Biochemist: How does an antibody grip a surface where exposed hydrophobic side chains sit among both acids and bases? That is the problem at this site on a Rieske domain-containing protein from Aspergillaceae.

The target is: MNPFTRATAAWHLVGLASEFPSIDDDNRIVPRCKAFNIPKTNGAIEPVEDIDLPGELKDQVLVFKYKGKYHAIDHQCPHSSFPLSRGNLFDIEDFGIVLSAGLTCPKHGWSFDIFSGRADRGNYTLKVWEVQLRDSSAPESTDQEVWL

The starting Fv is: VH: EVQLVESGGGLVQPGGSLRLSCAASGFTFSKFRMNWVRQAPGKGLEWVGEIGIRLFGGTTHYAESVKGRFTISRDDSKNSLYLQMNSLKTEDTAVYYCARDAYGFDIYETDFDHEMPWGQGTTVTVSS VL: DIVMTQTPLSLSVTPGQPASISCKSSQSLLDSDGKSDLNWVLQKPGQSPQRLIYEASNRDSGVPDRFSGSGSGTDFTLKISRVEAEDVGVYYCMQSIFGLTFGQGTKLEIK

Predicted starting complex, target first:
């Protein structure tokens, strides 16, 4: 079983695709992200209303779109517990070829691959959540649904 | 067989410049963050700064005592770490060590190398 | 800045007797997994530093089991259950959460 994949999960609707503008030229996640409190038992996902005052980060998932690709990660830095919504995104590239994408936590400057969860140092792994895009159930909508 | 060998130390006057090198062998240098640490005569260890891996932007951080005067760089094709020291002061007199971070990163495979090797040091003396 | 404070700064120990060194951090070194980014480093006379303990309590490869680390958050201890002649040197605690910050060092000598 892949430790970064929800094993038996209830899927949660977190919004419509149009609600997640792509982060392209500005590497900041805020304000183009949403965070959600994920219940540990069966229950409704709860959106975080103010990303700058997120409350307790435990069990909170940050959802955003970077250069056209959706990502969902734990909001809490696995090293420092600092909110990763305050981090900076970047491409992981070798000789001009983009291989992956990363996020630098500003607290101590640790960086994480947002596809694999692996850190650039230490034995820490950022939890990366699976995201699905589903066609809208509304008959006149061309917008897709974003699910965790 | 992991080795780190510092060089470039010597005697320099206050206000002068010096460039230290650290030659790495026995591991894949490009996968690891690197540090410079110094030790003044008869004193304890003092961190100078660090440089990250190229895949993550090669970012540097410095101790306040050297910020603006020292520059860390790396050349992965030569397995080499560098410390450019400008505007040297007598309090910069020390043995300078390079030290490797304990964990490496590779996008394609995971190696858990947990050792933190240090070099043998090179001596910098700053005096009139 | 993170300040690391060691006590004592000097120890003189009869061979075969235990030794204990304390380290206090000005900030918590805990990560979100409950592990602490605290290391112990030994510099033997005339040698480069070498790490002995990582994550507060884990011994590096080749470190004898008479060395043990304990503590969490801000307060840490290195113990040597039976000091031997080759244990002489200066012991540093070192945080690795941001940069590498060292304690003042504890010089261990044999009586």
């Amino acid at each position: 079983m892949n430790p970064f994949t929800r094993a038996t999960a209830a899927w949660h609707l977190v919004g419509l695709a149009s609600e997640f503008p792509s982060i392209d030229d500005d590497n900041r996640i805020v304000p183009r992200c949403k965070a959600f409190n994920i219940p540990k038992t069966n229950g409704a996902i709860e959106p975080v209303e103010d990303i700058d005052l997120p409350g307790e980060l435990k069990d909170q998932v940050l959802v955003f779109k970077y250069k056209g690709k959706y990502h969902a990660i734990d909001h809490q830095c696995p090293h420092s517990s600092f909110p990763l919504s305050r981090g900076n995104l970047f491409d992981i590239e070798d000789f001009g070829i983009v291989l992956s994408a990363g996020l630098t936590c500003p607290k101590h400057g640790w960086s994480f691959d947002i596809f694999s969860g692996r850190a650039d140092r230490g034995n820490y792994t950022l939890k990366v959540w699976e995201v699905q895009l589903r066609d809208s159930s509304a008959p006149e909508s061309t917008d897709q649904e974003v699910w965790l | 067989e992991v080795q780190l060998v510092e060089s470039g130390g010597g005697l320099v006057q206050p206000g002068g410049s010096l460039r230290l090198s650290c030659a790495a062998s026995g591991f894949t240098f490009s996968k690891f963050r690197m540090n410079w640490v110094r030790q003044a005569p008869g004193k304890g260890l003092e961190w100078v700064g660090e440089i990250g891996i190229r895949l993550f932007g090669g970012t540097t951080h410095y101790a306040e005592s050297v910020k603006g005067r020292f520059t860390i760089s790396r050349d992965d094709s030569k397995n080499s770490l560098y410390l450019q020291m400008n505007s040297l002061k007598t309090e910069d007199t020390a043995v300078y060590y390079c030290a490797r971070d304990a964990y490496g990163f590779d996008i394609y495979e995971t190696d858990f190398d947990h050792e933190m090797p240090w070099g043998q040091g090179t001596t910098v003396t700053v005096s009139s | 800045d993170i300040v690391m404070t060691q006590t004592p700064l000097s120890l003189s120990v009869t061979p075969g007797q235990p030794a204990s060194i304390s380290c206090k951090s000005s900030q918590s070194l805990l990560d979100s997994d409950g592990k602490s980014d605290l290391n112990w480093v030994l510099q033997k006379p005339g040698q480069s530093p070498q790490r002995l303990i990582y994550e507060a309590s884990n011994r590096d490869s080749g470190v004898p089991d008479r060395f043990s680390g304990s503590g969490s958050g801000t307060d840490f201890t290195l113990k040597i259950s039976r000091v031997e002649a080759e244990d002489v040197g200066v012991y540093y605690c070192m945080q690795s959460i941001f940069g590498l910050t060292f304690g003042q060092g504890t010089k261990l000598e044999i009586k």

Structural biologist: Every structure and outcome here is a computed prediction, not a lab measurement. Numbering is sequential along each chain. Binder residues carry VH or VL, and unmarked residues are the target's. Each trial modifies the reference, the best design so far.

Biochemist: Does VH D106R with VL L30V improve binding?

Structural biologist: No, a large regression is predicted. VH D106, in CDR-H3, makes a backbone hydrogen bond to R118, while VL L30 grazes H79. The variant cannot be placed reliably. Arginine near R118 may be repelled, but neither swap is tested alone.

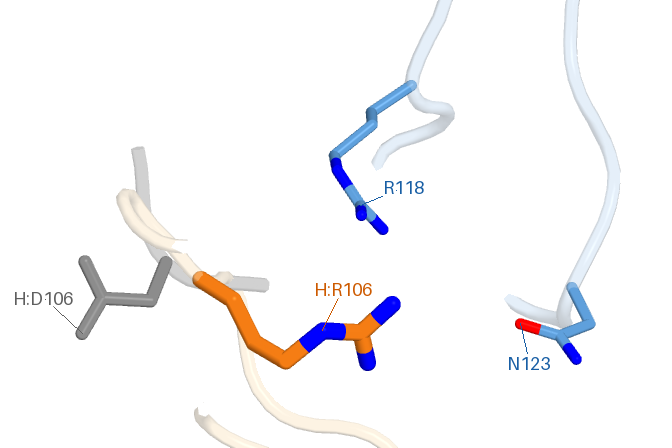
VH D106R near R118 and N123, with the old side chain gray, the new orange and target residues blue. Each close-up shows one of several predicted models, with close polar atoms joined by dashes; the text goes by what most predictions agree on, which may be fewer bonds.

Biochemist: Would VH F105Y hurt how the binder sticks?

Structural biologist: No, it should help, and it becomes the reference. This CDR-H3 ring still lies against R118, but now also contacts and hydrogen-bonds to D113. The added hydroxyl plausibly satisfies the carboxylate without sacrificing packing.

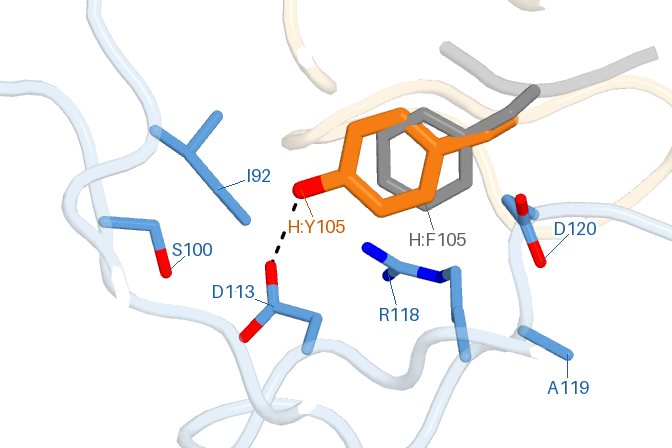
VH F105Y beside D113, R118 and D120.

Biochemist: Would you expect VH Y105H with VH T110Y to loosen the hold?

Structural biologist: Yes, I'd expect it to loosen greatly. No dependable binding arrangement emerges. Histidine may be too short to span D113 and R118, though the bulkier VH 110, where threonine only brushes R118, could contribute.

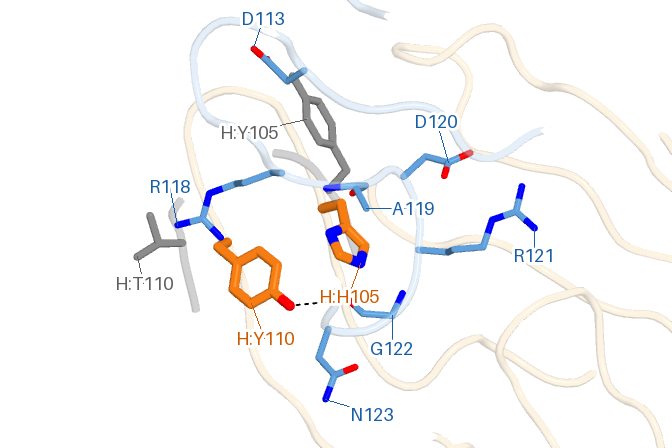
VH Y105H and VH T110Y near D113, R118 and N123.

Biochemist: Does VH L55H enhance binding?

Structural biologist: No, predicted binding drops sharply. The CDR-H2 leucine rests against I92 and D94, and with histidine the complex becomes uncertain. A polar ring probably makes a poor partner for hydrophobic I92.

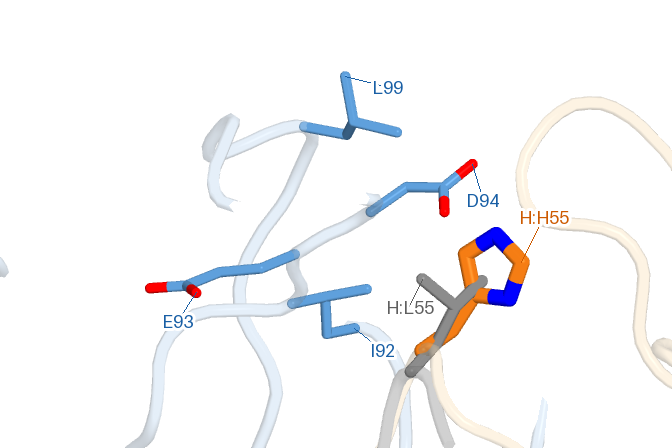
VH L55H beside I92, E93 and D94.

Biochemist: Is VH Y105N an upgrade over the reference?

Structural biologist: No, it's a large predicted downgrade. Asparagine gives up D113 and R118 for a hydrogen bond to the D120 backbone. Even with VH T110 now bonding to R118, a small amide apparently cannot replace the ring's reach and surface.

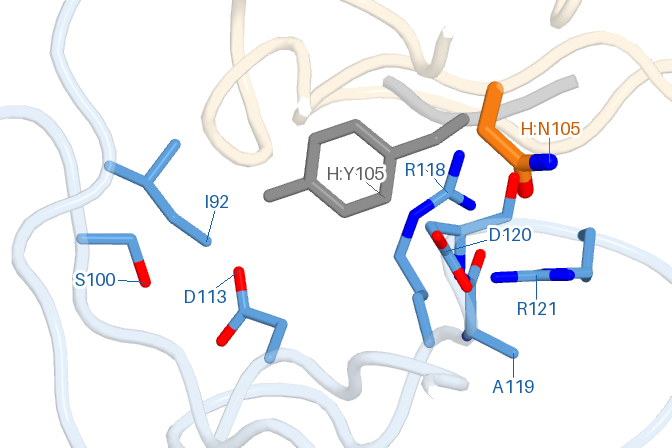
VH Y105N among D113, R118 and D120.

Biochemist: Is VH H114N an improvement?

Structural biologist: No, modelled binding is neither better nor worse. Neither residue keeps a steady target contact from this CDR-H3 position, and the histidine stays.

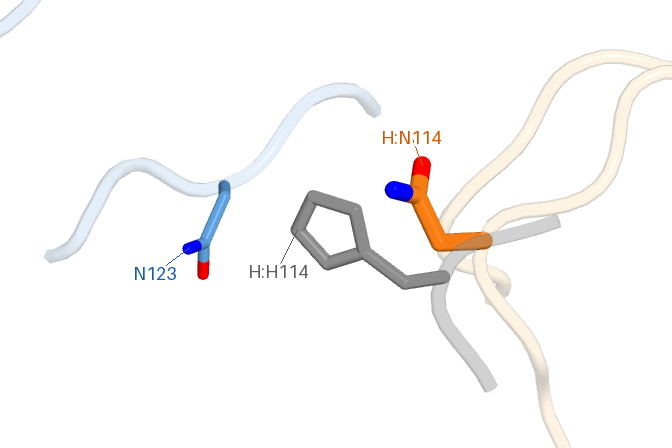
VH H114N shown with N123.

Biochemist: Would VH R33S with VL S32A hurt?

Structural biologist: No real effect is predicted, so the reference stands. In CDR-H1, serine loses a salt bridge to D120 but removes a positive charge near R121. In CDR-L1, alanine loses the hydroxyl bond to the P78 backbone but touches Q76. These trades, and others elsewhere, may cancel.

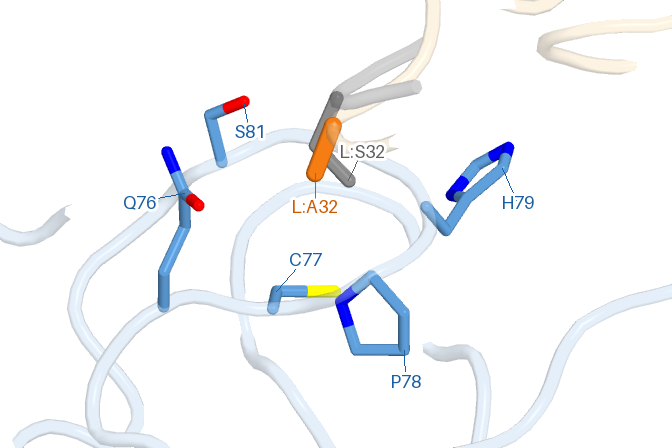
VL S32A beside Q76, P78 and H79.

Biochemist: Does VH Y103F with VH T110Y enhance binding?

Structural biologist: No, it reduces predicted binding. VH Y103 in CDR-H3 covers G122 and N123, whereas phenylalanine keeps only G122. VH 110 still just skims R118. The missing hydroxyl may matter, but so may the added bulk.

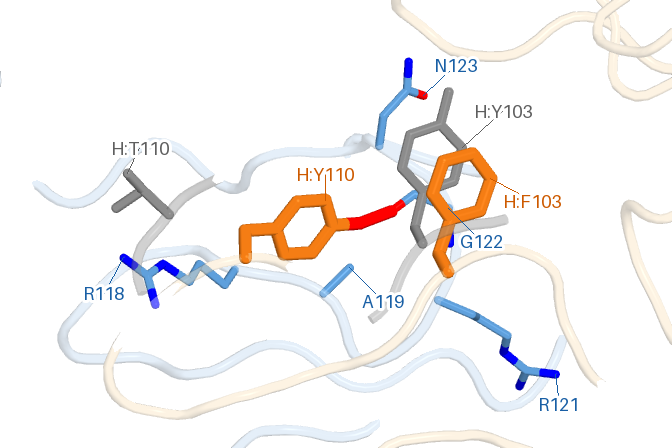
VH Y103F and VH T110Y near R118, G122 and N123.

Biochemist: Is VH Y103K an upgrade?

Structural biologist: No, it's computed as a steep downgrade, with no trustworthy docking. A flexible, charged chain probably cannot cover G122 and N123 as a flat ring does.

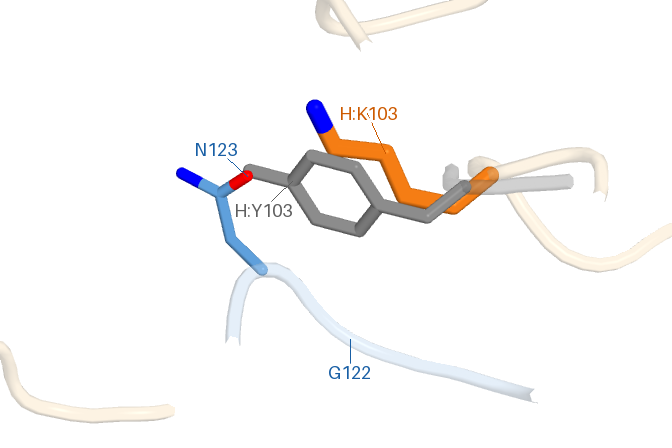
VH Y103K beside G122 and N123.

Biochemist: Does VL D31N with VL S32I represent an improvement?

Structural biologist: Yes, a predicted improvement, and both enter the reference. Asparagine preserves the H79 contact and Y124 hydrogen bond without the charge. Isoleucine loses serine's bond to the P78 backbone but spreads over Q76, P78 and H79, which may suit that loop. VH L55 also gains a backbone bond with E93.

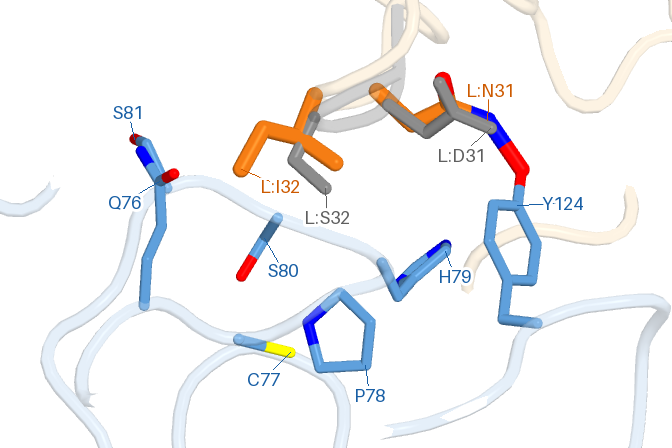
VL D31N and VL S32I near Q76, P78, H79 and Y124.

Biochemist: Would VH T110S hurt?

Structural biologist: No, it should make little difference, and threonine stays. Serine hydrogen-bonds to R118 and VH F112 meets N123, but the bond with E93 goes, perhaps offsetting those gains.

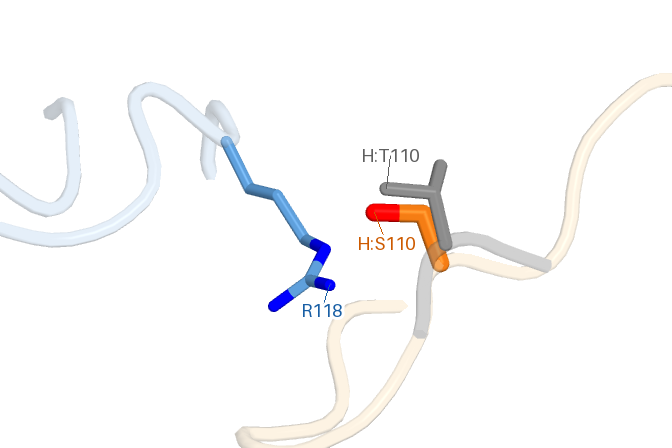
VH T110S beside R118.

Biochemist: Would VH I53M with VL E55Y loosen the hold?

Structural biologist: Yes, the modelled hold loosens. Both positions start with little or no contact. Methionine in CDR-H2 reaches D120, and tyrosine in CDR-L2 bonds to the N123 backbone, while the E93 bond disappears. These contacts don't clearly explain the decline.

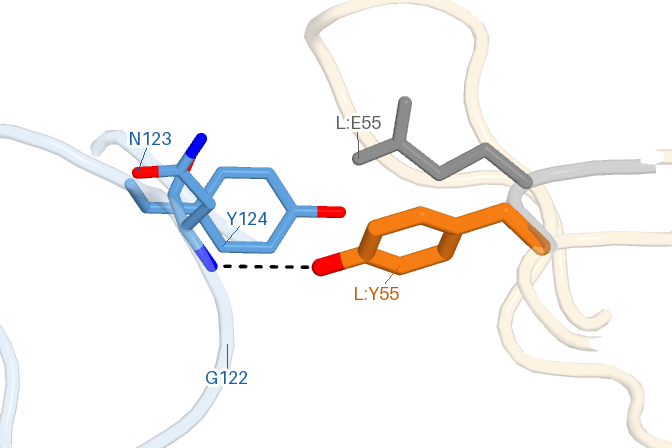
VL E55Y near G122, N123 and Y124.

Biochemist: Does VH R33S with VH Y105K enhance binding?

Structural biologist: No, predicted binding falls. The D120 salt bridge and D113 hydrogen bond vanish, and the binder shifts. Since VH R33S is tolerated in another pairing, I suspect the lysine, which replaces a ring with positive charge near R118.

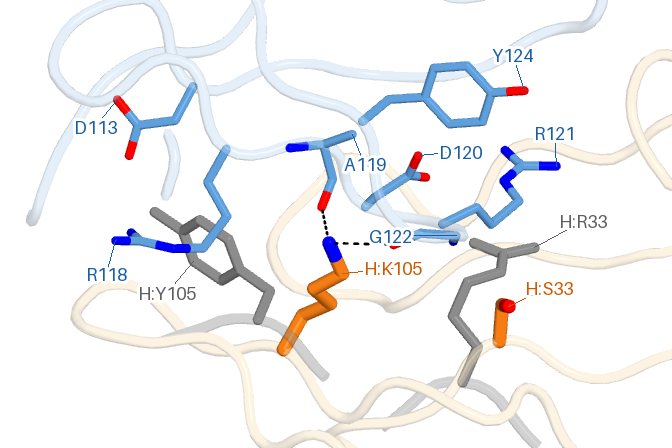
VH R33S and VH Y105K near D113, R118, D120 and R121.

Biochemist: Is VH I107L with VL N31D an upgrade?

Structural biologist: No, a downgrade is predicted. Leucine in CDR-H3 keeps the L99 contact and backbone bond to R118. Aspartate keeps Y124 but loses H79, and CDR-H2 contacts with E93 and F95 lapse. Altered branching or restored charge could be responsible.

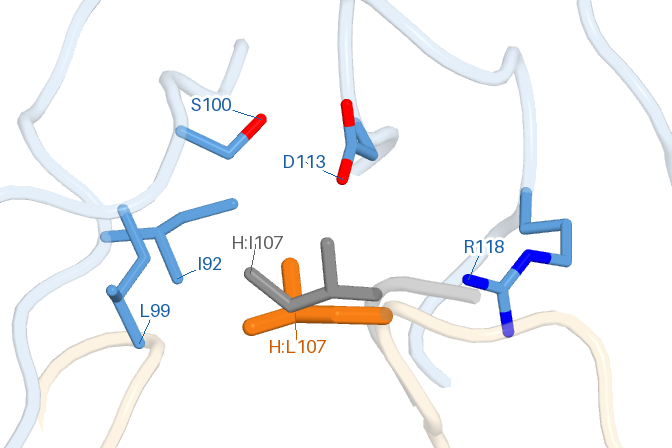
VH I107L beside L99 and R118.

Biochemist: Does VH G57K with VH D111I improve binding?

Structural biologist: Yes, predicted binding improves, and both join the reference. Where glycine has no steady contact, the CDR-H2 lysine lies along F90 and hydrogen-bonds to the D91 backbone, although backbone bonds to E93 and H79 disappear elsewhere. VH 111 makes no lasting contact either way. Lysine is the visible candidate, but removing the acid might also help.

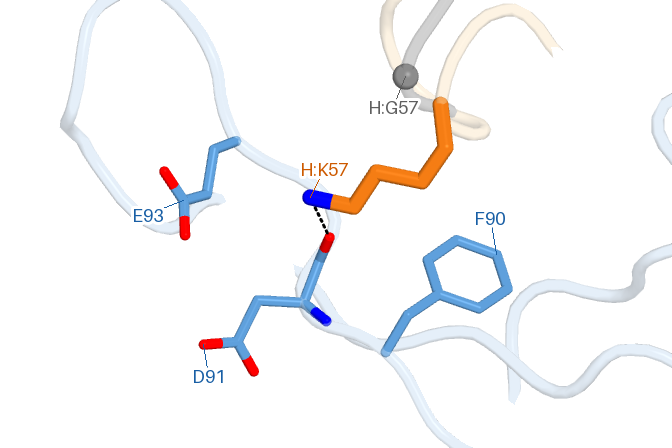
VH G57K beside F90, D91 and E93.

Biochemist: Would VH R33N with VH K57Q hurt?

Structural biologist: Yes, it's predicted to hurt. Asparagine gives up the D120 salt bridge, and glutamine keeps F90 but drops the D91 bond. Either loss could matter.

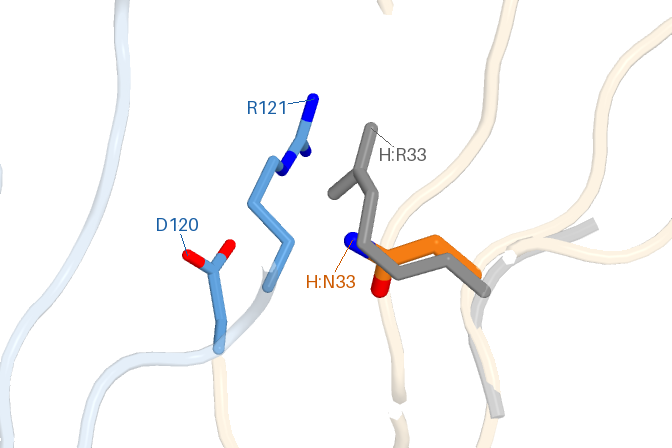
VH R33N beside D120 and R121.

Biochemist: Would you expect VH R54K with VH Y105V to loosen the hold?

Structural biologist: Yes, it loosens in the prediction. Despite keeping the charge, lysine in CDR-H2 loses arginine's salt bridge to D94 and merely grazes E93. Valine touches R118 and D120 but misses D113. Shorter reach may cost both positions.

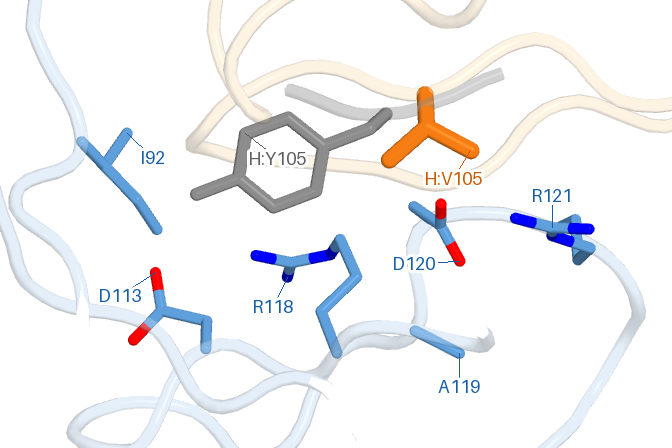
VH Y105V among D113, R118 and D120.

Biochemist: Which design comes out best?

Structural biologist: The one carrying VH G57K, VH F105Y, VH D111I, VL D31N and VL S32I. Its predicted binding is far better than the start's, with moderate confidence in the interface.

Its sequence is: VH: EVQLVESGGGLVQPGGSLRLSCAASGFTFSKFRMNWVRQAPGKGLEWVGEIGIRLFKGTTHYAESVKGRFTISRDDSKNSLYLQMNSLKTEDTAVYYCARDAYGYDIYETIFDHEMPWGQGTTVTVSS VL: DIVMTQTPLSLSVTPGQPASISCKSSQSLLNIDGKSDLNWVLQKPGQSPQRLIYEASNRDSGVPDRFSGSGSGTDFTLKISRVEAEDVGVYYCMQSIFGLTFGQGTKLEIK

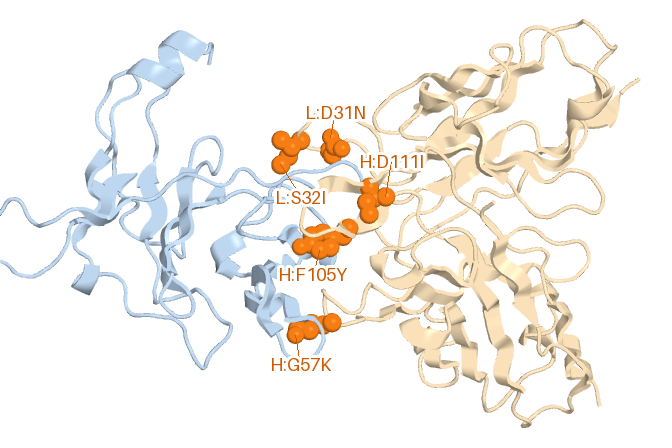
The final complex, with the target pale blue, the binder pale orange and side chains that differ from the start as orange spheres.

Biochemist: So what does this target want from a binder?

Structural biologist: The predictions favor tyrosine at VH 105 spanning D113 and R118, an aromatic ring at VH 103 over G122 and N123, and leucine at VH 55 against I92. Paired swaps suggest, less firmly, arginine at VH 54 for D94, lysine at VH 57 for F90 and D91, a neutral amide at VL 31 for Y124, and a hydrophobic side chain at VL 32 for P78.

Other anchors go unvaried: VH F56 on F90 and I92, VH E50 paired with R121, and VL I97 and VL F98 on H108. The predictions argue against replacing the rings at VH 103 and VH 105 with small or charged side chains, putting histidine at VH 55 and, more tentatively, bringing positive charge near R118.